The target is the phosphocarrier protein HPr from an unclassified Collinsella, with this sequence: MQTFVYEITDPAGLHARPATSIAAEASRWPCEIIVALDRTRDRVSACDLMGLMGLDARQGDRLQVSADGSRASEALASLLPVFDF

Our starting binder is a nanobody: QVQLQESGGGLVQAGGSLRLSCAASGTTVSSNSAGWYRQAPGKERELVAGIFDGDDIHYADSVKGRFTISRDNAKNTVYLQMNSLKPEDTAVYYCAVLEPLDPETGIFKAYWGQGTQVTVSS

The two are predicted to dock like this:
Amino acid sequence: MQTFVYEITDPAGLHARPATSIAAEASRWPCEIIVALDRTRDRVSACDLMGLMGLDARQGDRLQVSADGSRASEALASLLPVFDF
Amino acid sequence: QVQLQESGGGLVQAGGSLRLSCAASGTTVSSNSAGWYRQAPGKERELVAGIFDGDDIHYADSVKGRFTISRDNAKNTVYLQMNSLKPEDTAVYYCAVLEPLDPETGIFKAYWGQGTQVTVSS
């Protein structure tokens, strides 16, 4: 399992646009991809748009993005530029 | 402080070749993961090629057989050799280095360069 850490800079937090982009890119991969919010310890599938929105992640929050299984490293590397919010 | 400096971009005709370089300071490119990404106008940044754990190399389908990622540990530099270039390869190319924060948990932080423009004309 590999994990990258991302700090949100967008004043709107993890809103619909970045959530949609995360879910779309994550769904291209066969491995399990999890987004966790440090503040609440809540964890959701990166493929779950409603779950991502439901995290209520805000500017300044830290997200941990983890992948495990087939092609996990490539999946995380492909997700890195999607975390631009 | 980690700094990545891309170079080698420019204007080239279709079918031509370019070699991009990403010189790193403040971190090493040895056995760590590193990659090349690109962003075309109006599109999202995408992974083009990556070197992952234990020199495991991956390419985007659109560049397989044409692009080669490599590194030179003595120069602390990552390269992207781009052959048989097509107009659709036109983009700003960025390098990234994935620095481990905790190797036992697999947690890492990505560092990005400022990008280098590649333009492929017909």
């Amino acid at each position: 399992m590999q994990t990258f850490v991302y700090e949100i800079t967008d004043p709107a937090g993890l809103h619909a646009r970045p959530a949609t982009s995360i879910a779309a890119e994550a769904s291209r991969w066969p491995c399990e991809i999890i987004v966790a919010l440090d503040r609440t310890r809540d964890r959701v599938s990166a493929c779950d748009l409603m779950g991502l929105m439901g995290l209520d992640a805000r500017q300044g929050d830290r997200l941990q993005v983890s992948a495990d299984g087939s092609r996990a490293s490539e999946a995380l590397a492909s997700l890195l530029p999607v975390f631009d919010f | 402080q980690v700094q990545l400096q891309e170079s080698g971009g420019g204007l080239v005709q279709a079918g031509g070749s370019l070699r991009l370089s990403c010189a790193a300071s403040g971190t090493t490119v040895s056995s760590n993961s590193a990659g090349w990404y690109r962003q075309a106008p109006g599109k999202e940044r995408e992974l083009v090629a990556g070197i992952f754990d234990g020199d495991d190399i991956h390419y985007a389908d659109s560049v397989k057989g044409r692009f080669t990622i490599s590194r030179d540990n003595a120069k602390n530099t990552v390269y992207l050799q781009m052959n048989s270039l097509k107009p659709e390869d036109t983009a700003v190319y960025y390098c990234a280095v994935l620095e481990p924060l905790d190797p036992e948990t697999g947690i890492f932080k990505a560092y990005w360069g400022q990008g280098t423009q590649v333009t492929v004309s017909s």

We number each chain sequentially, without an antibody scheme. Every structure and change in binding here comes from a computational model judging predicted interfaces, and nothing is measured.

The site combines a target strand, Q2 to V5, with a helix running through S73 to P81. The nanobody's CDR3 lies along the strand, where its G106 and F108 form backbone hydrogen bonds with target T3. Binder L98, F108, A110 and W112 gather around target L80, while binder Y37, R45, F52 and H58 cover more of the helix. We compare each mutant with the best design so far, which we call the template.

We begin with D53Y in CDR2, which is predicted to be harmless but brings no gain. The aspartate hydrogen-bonds to target Q2, whereas the tyrosine only grazes it, suggesting that this bond contributes little. We keep the starting template.

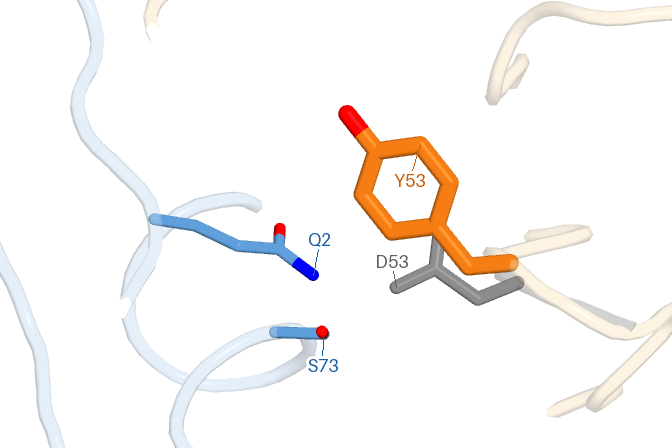
D53Y, with the old side chain in gray, the new one in orange, and target Q2 and S73 in blue. Throughout, dashed lines are the polar contacts of just the one model drawn; a bond that most other predictions lack is treated as absent in the text.

Next come L98D and F108L in CDR3, and predicted affinity is lower. In the template, both residues touch target L80, and F108 also reaches target T3, F4 and L76. The mutant cannot be placed reliably, so its contacts are unknown. A charge and a smaller side chain may both suit this hydrophobic patch poorly.

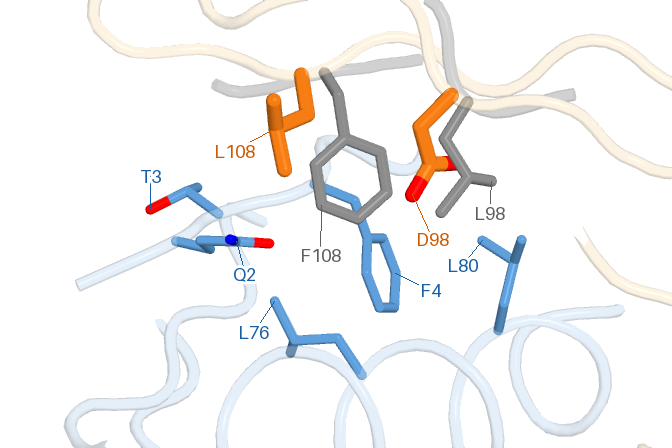
L98D and F108L, with target Q2, T3, F4, L76 and L80.

T105L, also in CDR3, is predicted to be helpful. Leucine is larger and less polar than threonine, but each merely brushes target M1, so the contacts do not explain the gain. This mutant becomes the template.

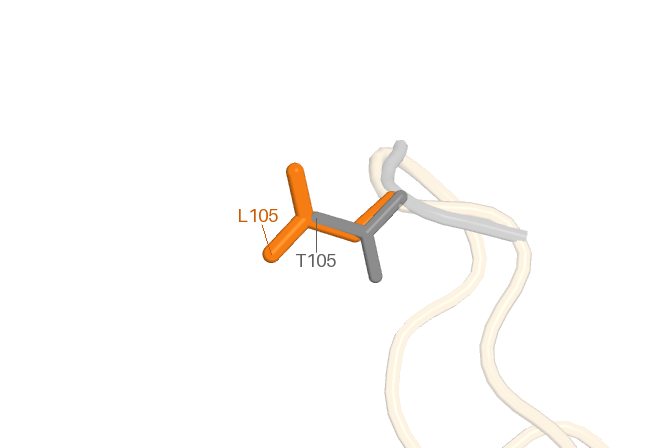
T105L, with no target residue near enough to draw.

With F108W, predicted affinity is about the same. Tryptophan keeps the phenylalanine's backbone bonds to target T3 and V5 and its packing against T3, F4, L76 and L80. It adds a hydrogen bond to target Q2, but binder D53 loses its own bond there, and binder L98 leaves target L80. These shifts may cancel, and F108 stays.

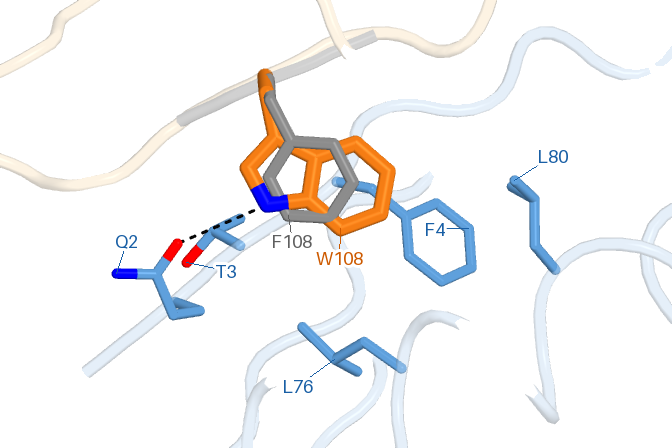
F108W among target Q2, T3, F4, L76 and L80.

Pair G106V with A110D, and the nanobody is far less likely to bind, by the model. In the template, the glycine backbone bonds to target T3 and the alanine rests against target L80; the mutant has no dependable placement. A branched valine could strain the loop, and aspartate could be costly beside leucine, but we cannot separate the two.

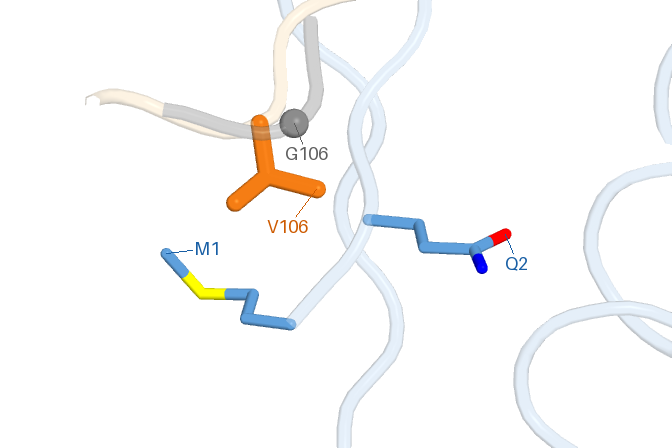
G106V beside target M1 and Q2.

Now take A34M in CDR1 with I107T in CDR3: predicted affinity decreases sharply. Neither residue at 34 has a lasting target contact, and threonine at 107 touches target T3 as isoleucine does. Elsewhere, binder F52 loses target S73 and E74. The bulkier methionine might disturb its neighbors, or position 107 might need a more hydrophobic side chain.

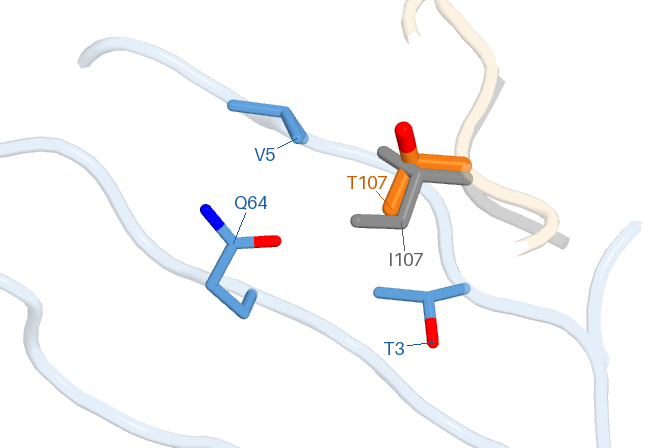
I107T with target T3, V5 and Q64.

The single substitution I107L is predicted to be harmful. Leucine retains the contact with target T3 and even adds V5, so lost contacts cannot account for this. Perhaps isoleucine, which branches next to the backbone, better supports an extended chain along the target strand.

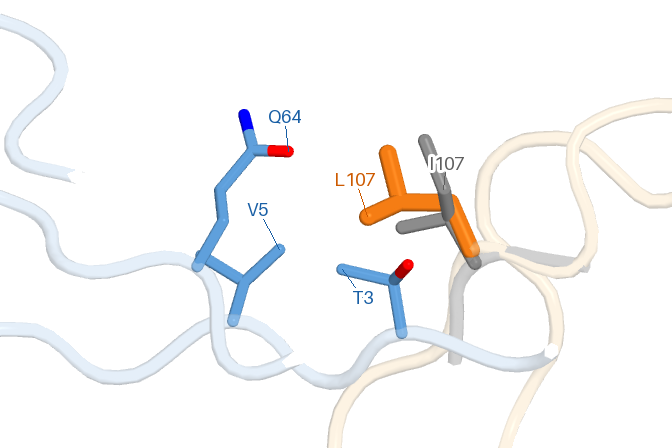
I107L with target T3, V5 and Q64.

For L105I, predicted affinity is lower. The leucine's faint touch on target M1 disappears, which seems too little to explain the result. Our template still carries T105L alone.

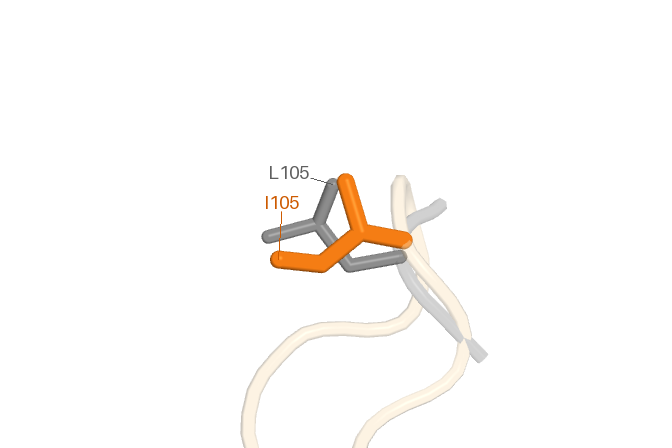
L105I, with no target residue within drawing range.

L98F comes together with L105T, which restores the original threonine, and predicted affinity is much higher. Where leucine 98 touches target L80, phenylalanine spans A77 and L80, while threonine 105 only skims target M1 and T3. The framework contacts shift too: binder L47 meets target A77 and S78, and binder W112 leaves L80 and P81. Binder D53 also loses its bond to target Q2. A broad ring fitting the nonpolar helix face is a plausible explanation, although L98F is not tested alone. Both substitutions enter the template.

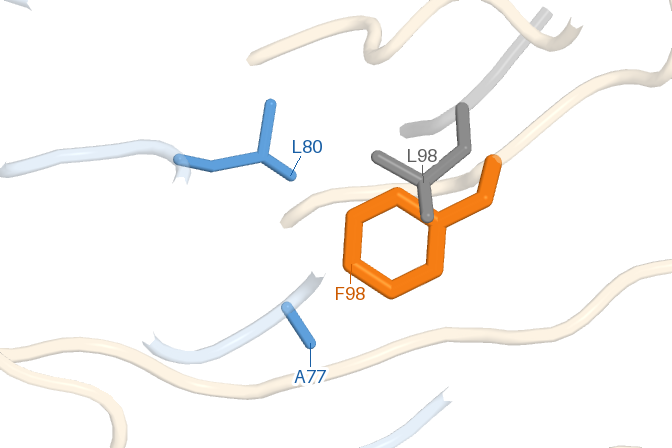
L98F against target A77 and L80.

Back in CDR2, H58Y increases predicted affinity. Histidine hydrogen-bonds to target R71 and E74. Tyrosine gives up those bonds, stays against E74 and reaches target W29, in a loop. Packing against that tryptophan may be worth more than polar bonds that compete with water. We carry Y58 forward.

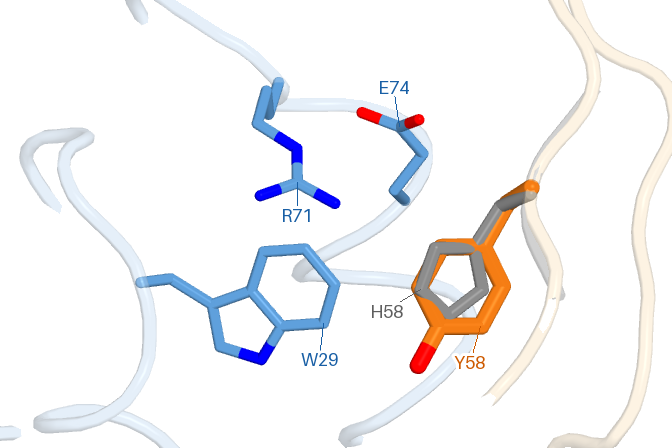
H58Y with target W29, R71 and E74.

The combination of D53Q and G106F is predicted to be harmful. Position 53 remains at the fringe of target Q2, and phenylalanine 106 keeps the backbone bond to target T3 while adding contact with M1. Binder E44 gains a bond to target S21, and binder F108 reaches target L80. These gains leave the decline unexplained, though the loop may prefer glycine's flexibility.

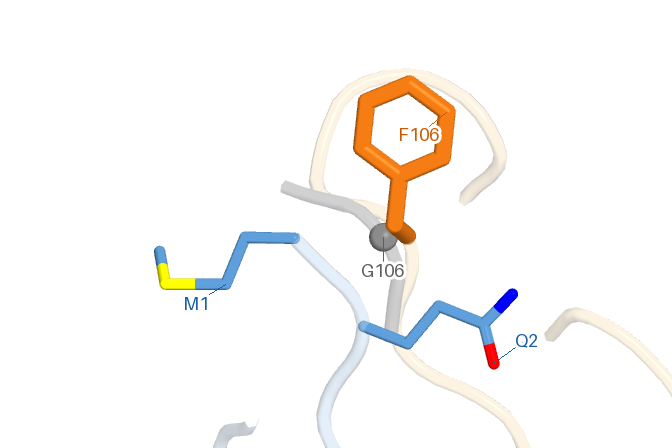
G106F beside target M1 and Q2.

With T28I in CDR1 and F98G, the mutant is less likely to bind, by the model. Position 28 makes no stable contact before or after. Glycine removes the ring that covers target A77 and L80, and binder Y58 loses target W29. New contacts, including binder L101 with target V5 and binder W112 with target L80, apparently fail to compensate. The missing ring is the likelier cause.

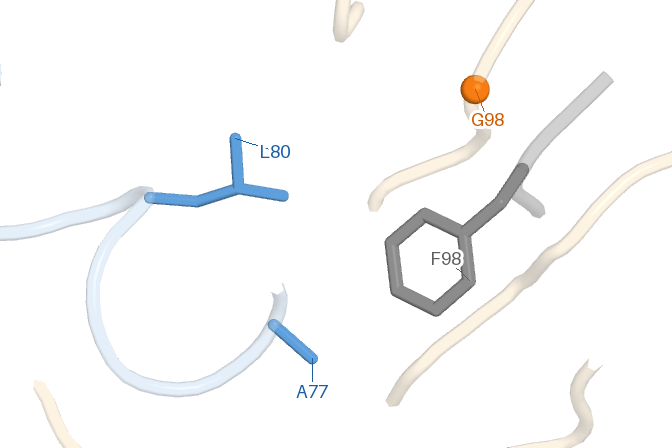
F98G with target A77 and L80.

Predicted affinity decreases for F98L with T105Y. Leucine holds target L80 but gives up A77, and tyrosine 105, like threonine, only grazes the target. Some contacts appear elsewhere, including binder W112 with target P81. The result fits a preference for phenylalanine at 98, though the tyrosine may share responsibility.

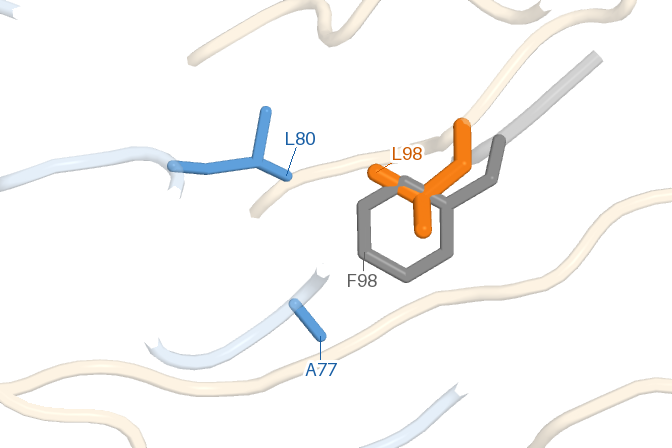
F98L with target A77 and L80.

Combine T105I with F108Y, and predicted affinity is far lower. Position 105 stays peripheral. The phenylalanine lies against target Q2, T3, F4 and L76, but the tyrosine packs against M1 instead, with backbone bonds to T3 and V5. Binder Y58 also loses target W29, despite gains elsewhere along the strand. The hydroxyl may be hard to bury between strand and helix, though isoleucine at 105 may also contribute.

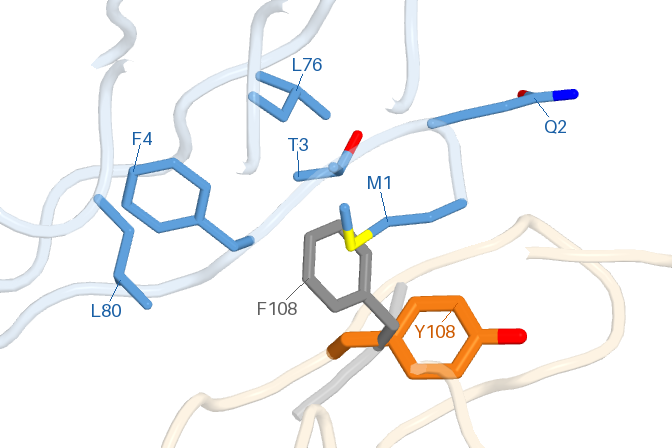
F108Y with target M1, Q2, T3, F4, L76 and L80.

I107T with A110F is predicted to be very harmful. Threonine only skims target T3 and V5, where isoleucine sits against T3. Phenylalanine 110 adds target F4 to the alanine's contact with L80, and binder F108 loses target Q2. Looser strand packing, crowding beside F108, or both could be responsible.

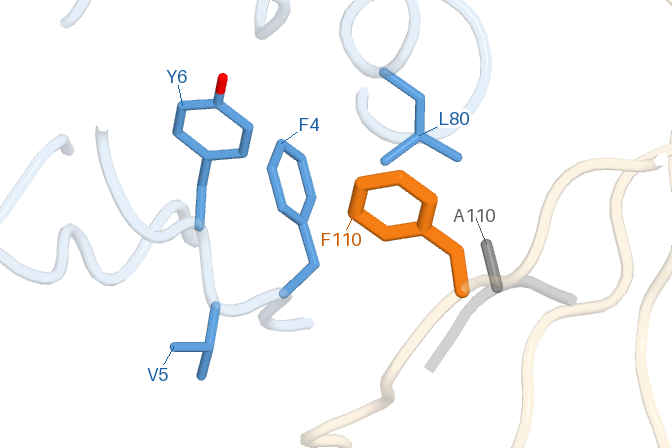
A110F with target F4, V5, Y6 and L80.

F98P with I107L makes the nanobody much less likely to bind, by the model. Proline loses the ring's contacts with target A77 and L80, while leucine 107 still touches target T3. Binder W112 returns to target L80 and P81, and binder F108 gains a backbone bond to target V5. I107L alone lowers predicted affinity in an earlier template, and proline plausibly adds to that by uncovering the helix and constraining the binder's backbone.

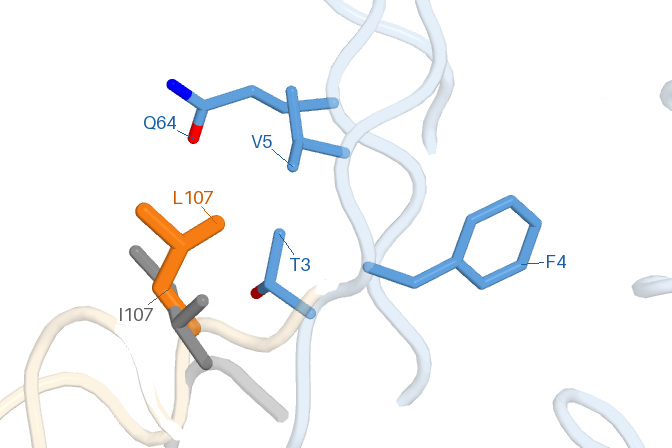
I107L with target T3, F4, V5 and Q64.

The best design overall therefore carries H58Y and L98F, with position 105 back at threonine. Its predicted affinity is far higher than at the start, and its interface is modelled with confidence. Here is its sequence: QVQLQESGGGLVQAGGSLRLSCAASGTTVSSNSAGWYRQAPGKERELVAGIFDGDDIYYADSVKGRFTISRDNAKNTVYLQMNSLKPEDTAVYYCAVFEPLDPETGIFKAYWGQGTQVTVSS

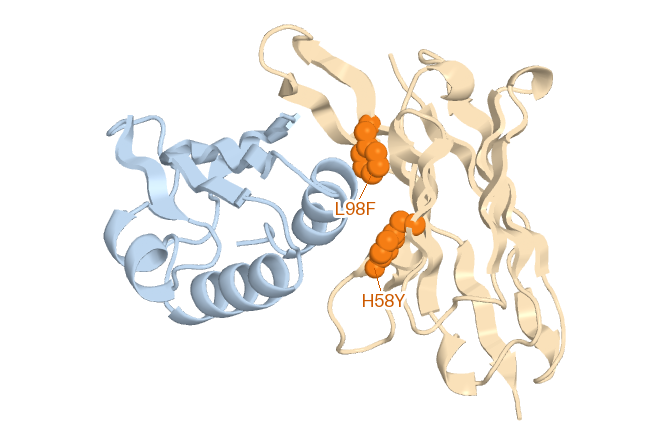
The whole final complex, with the target in pale blue, the binder in pale orange, and the H58Y and L98F side chains as orange spheres.

So what does this target want from a binder? Around the helix, the predictions favor aromatic side chains: phenylalanine at binder position 98 over target A77 and L80, and tyrosine at 58 against target W29 and E74. Binder Y37, R45, L47 and F52 complete that surface, with Y37 hydrogen-bonding to the backbone of target A77, although no mutant tests them.

Along the strand, the predictions favor a CDR3 that pairs with the backbone of target T3, using glycine at 106, isoleucine at 107 and phenylalanine at 108. That ring reaches target F4 and L76, and tryptophan is tolerated in its place. A small alanine at 110 suits the space beside target L80. Position 53 appears to matter little, while 105 influences the outcome without an obvious contact.

The predictions argue against charges beside target L80, smaller side chains or proline at 98, bulk at 106 or 110, leucine or threonine at 107, and leucine or tyrosine at 108. Most of those warnings come from paired substitutions, so individual blame remains uncertain. Extra contacts alone do not ensure higher predicted affinity; the model appears to favor well-fitted nonpolar packing on the helix with the strand pairing left intact.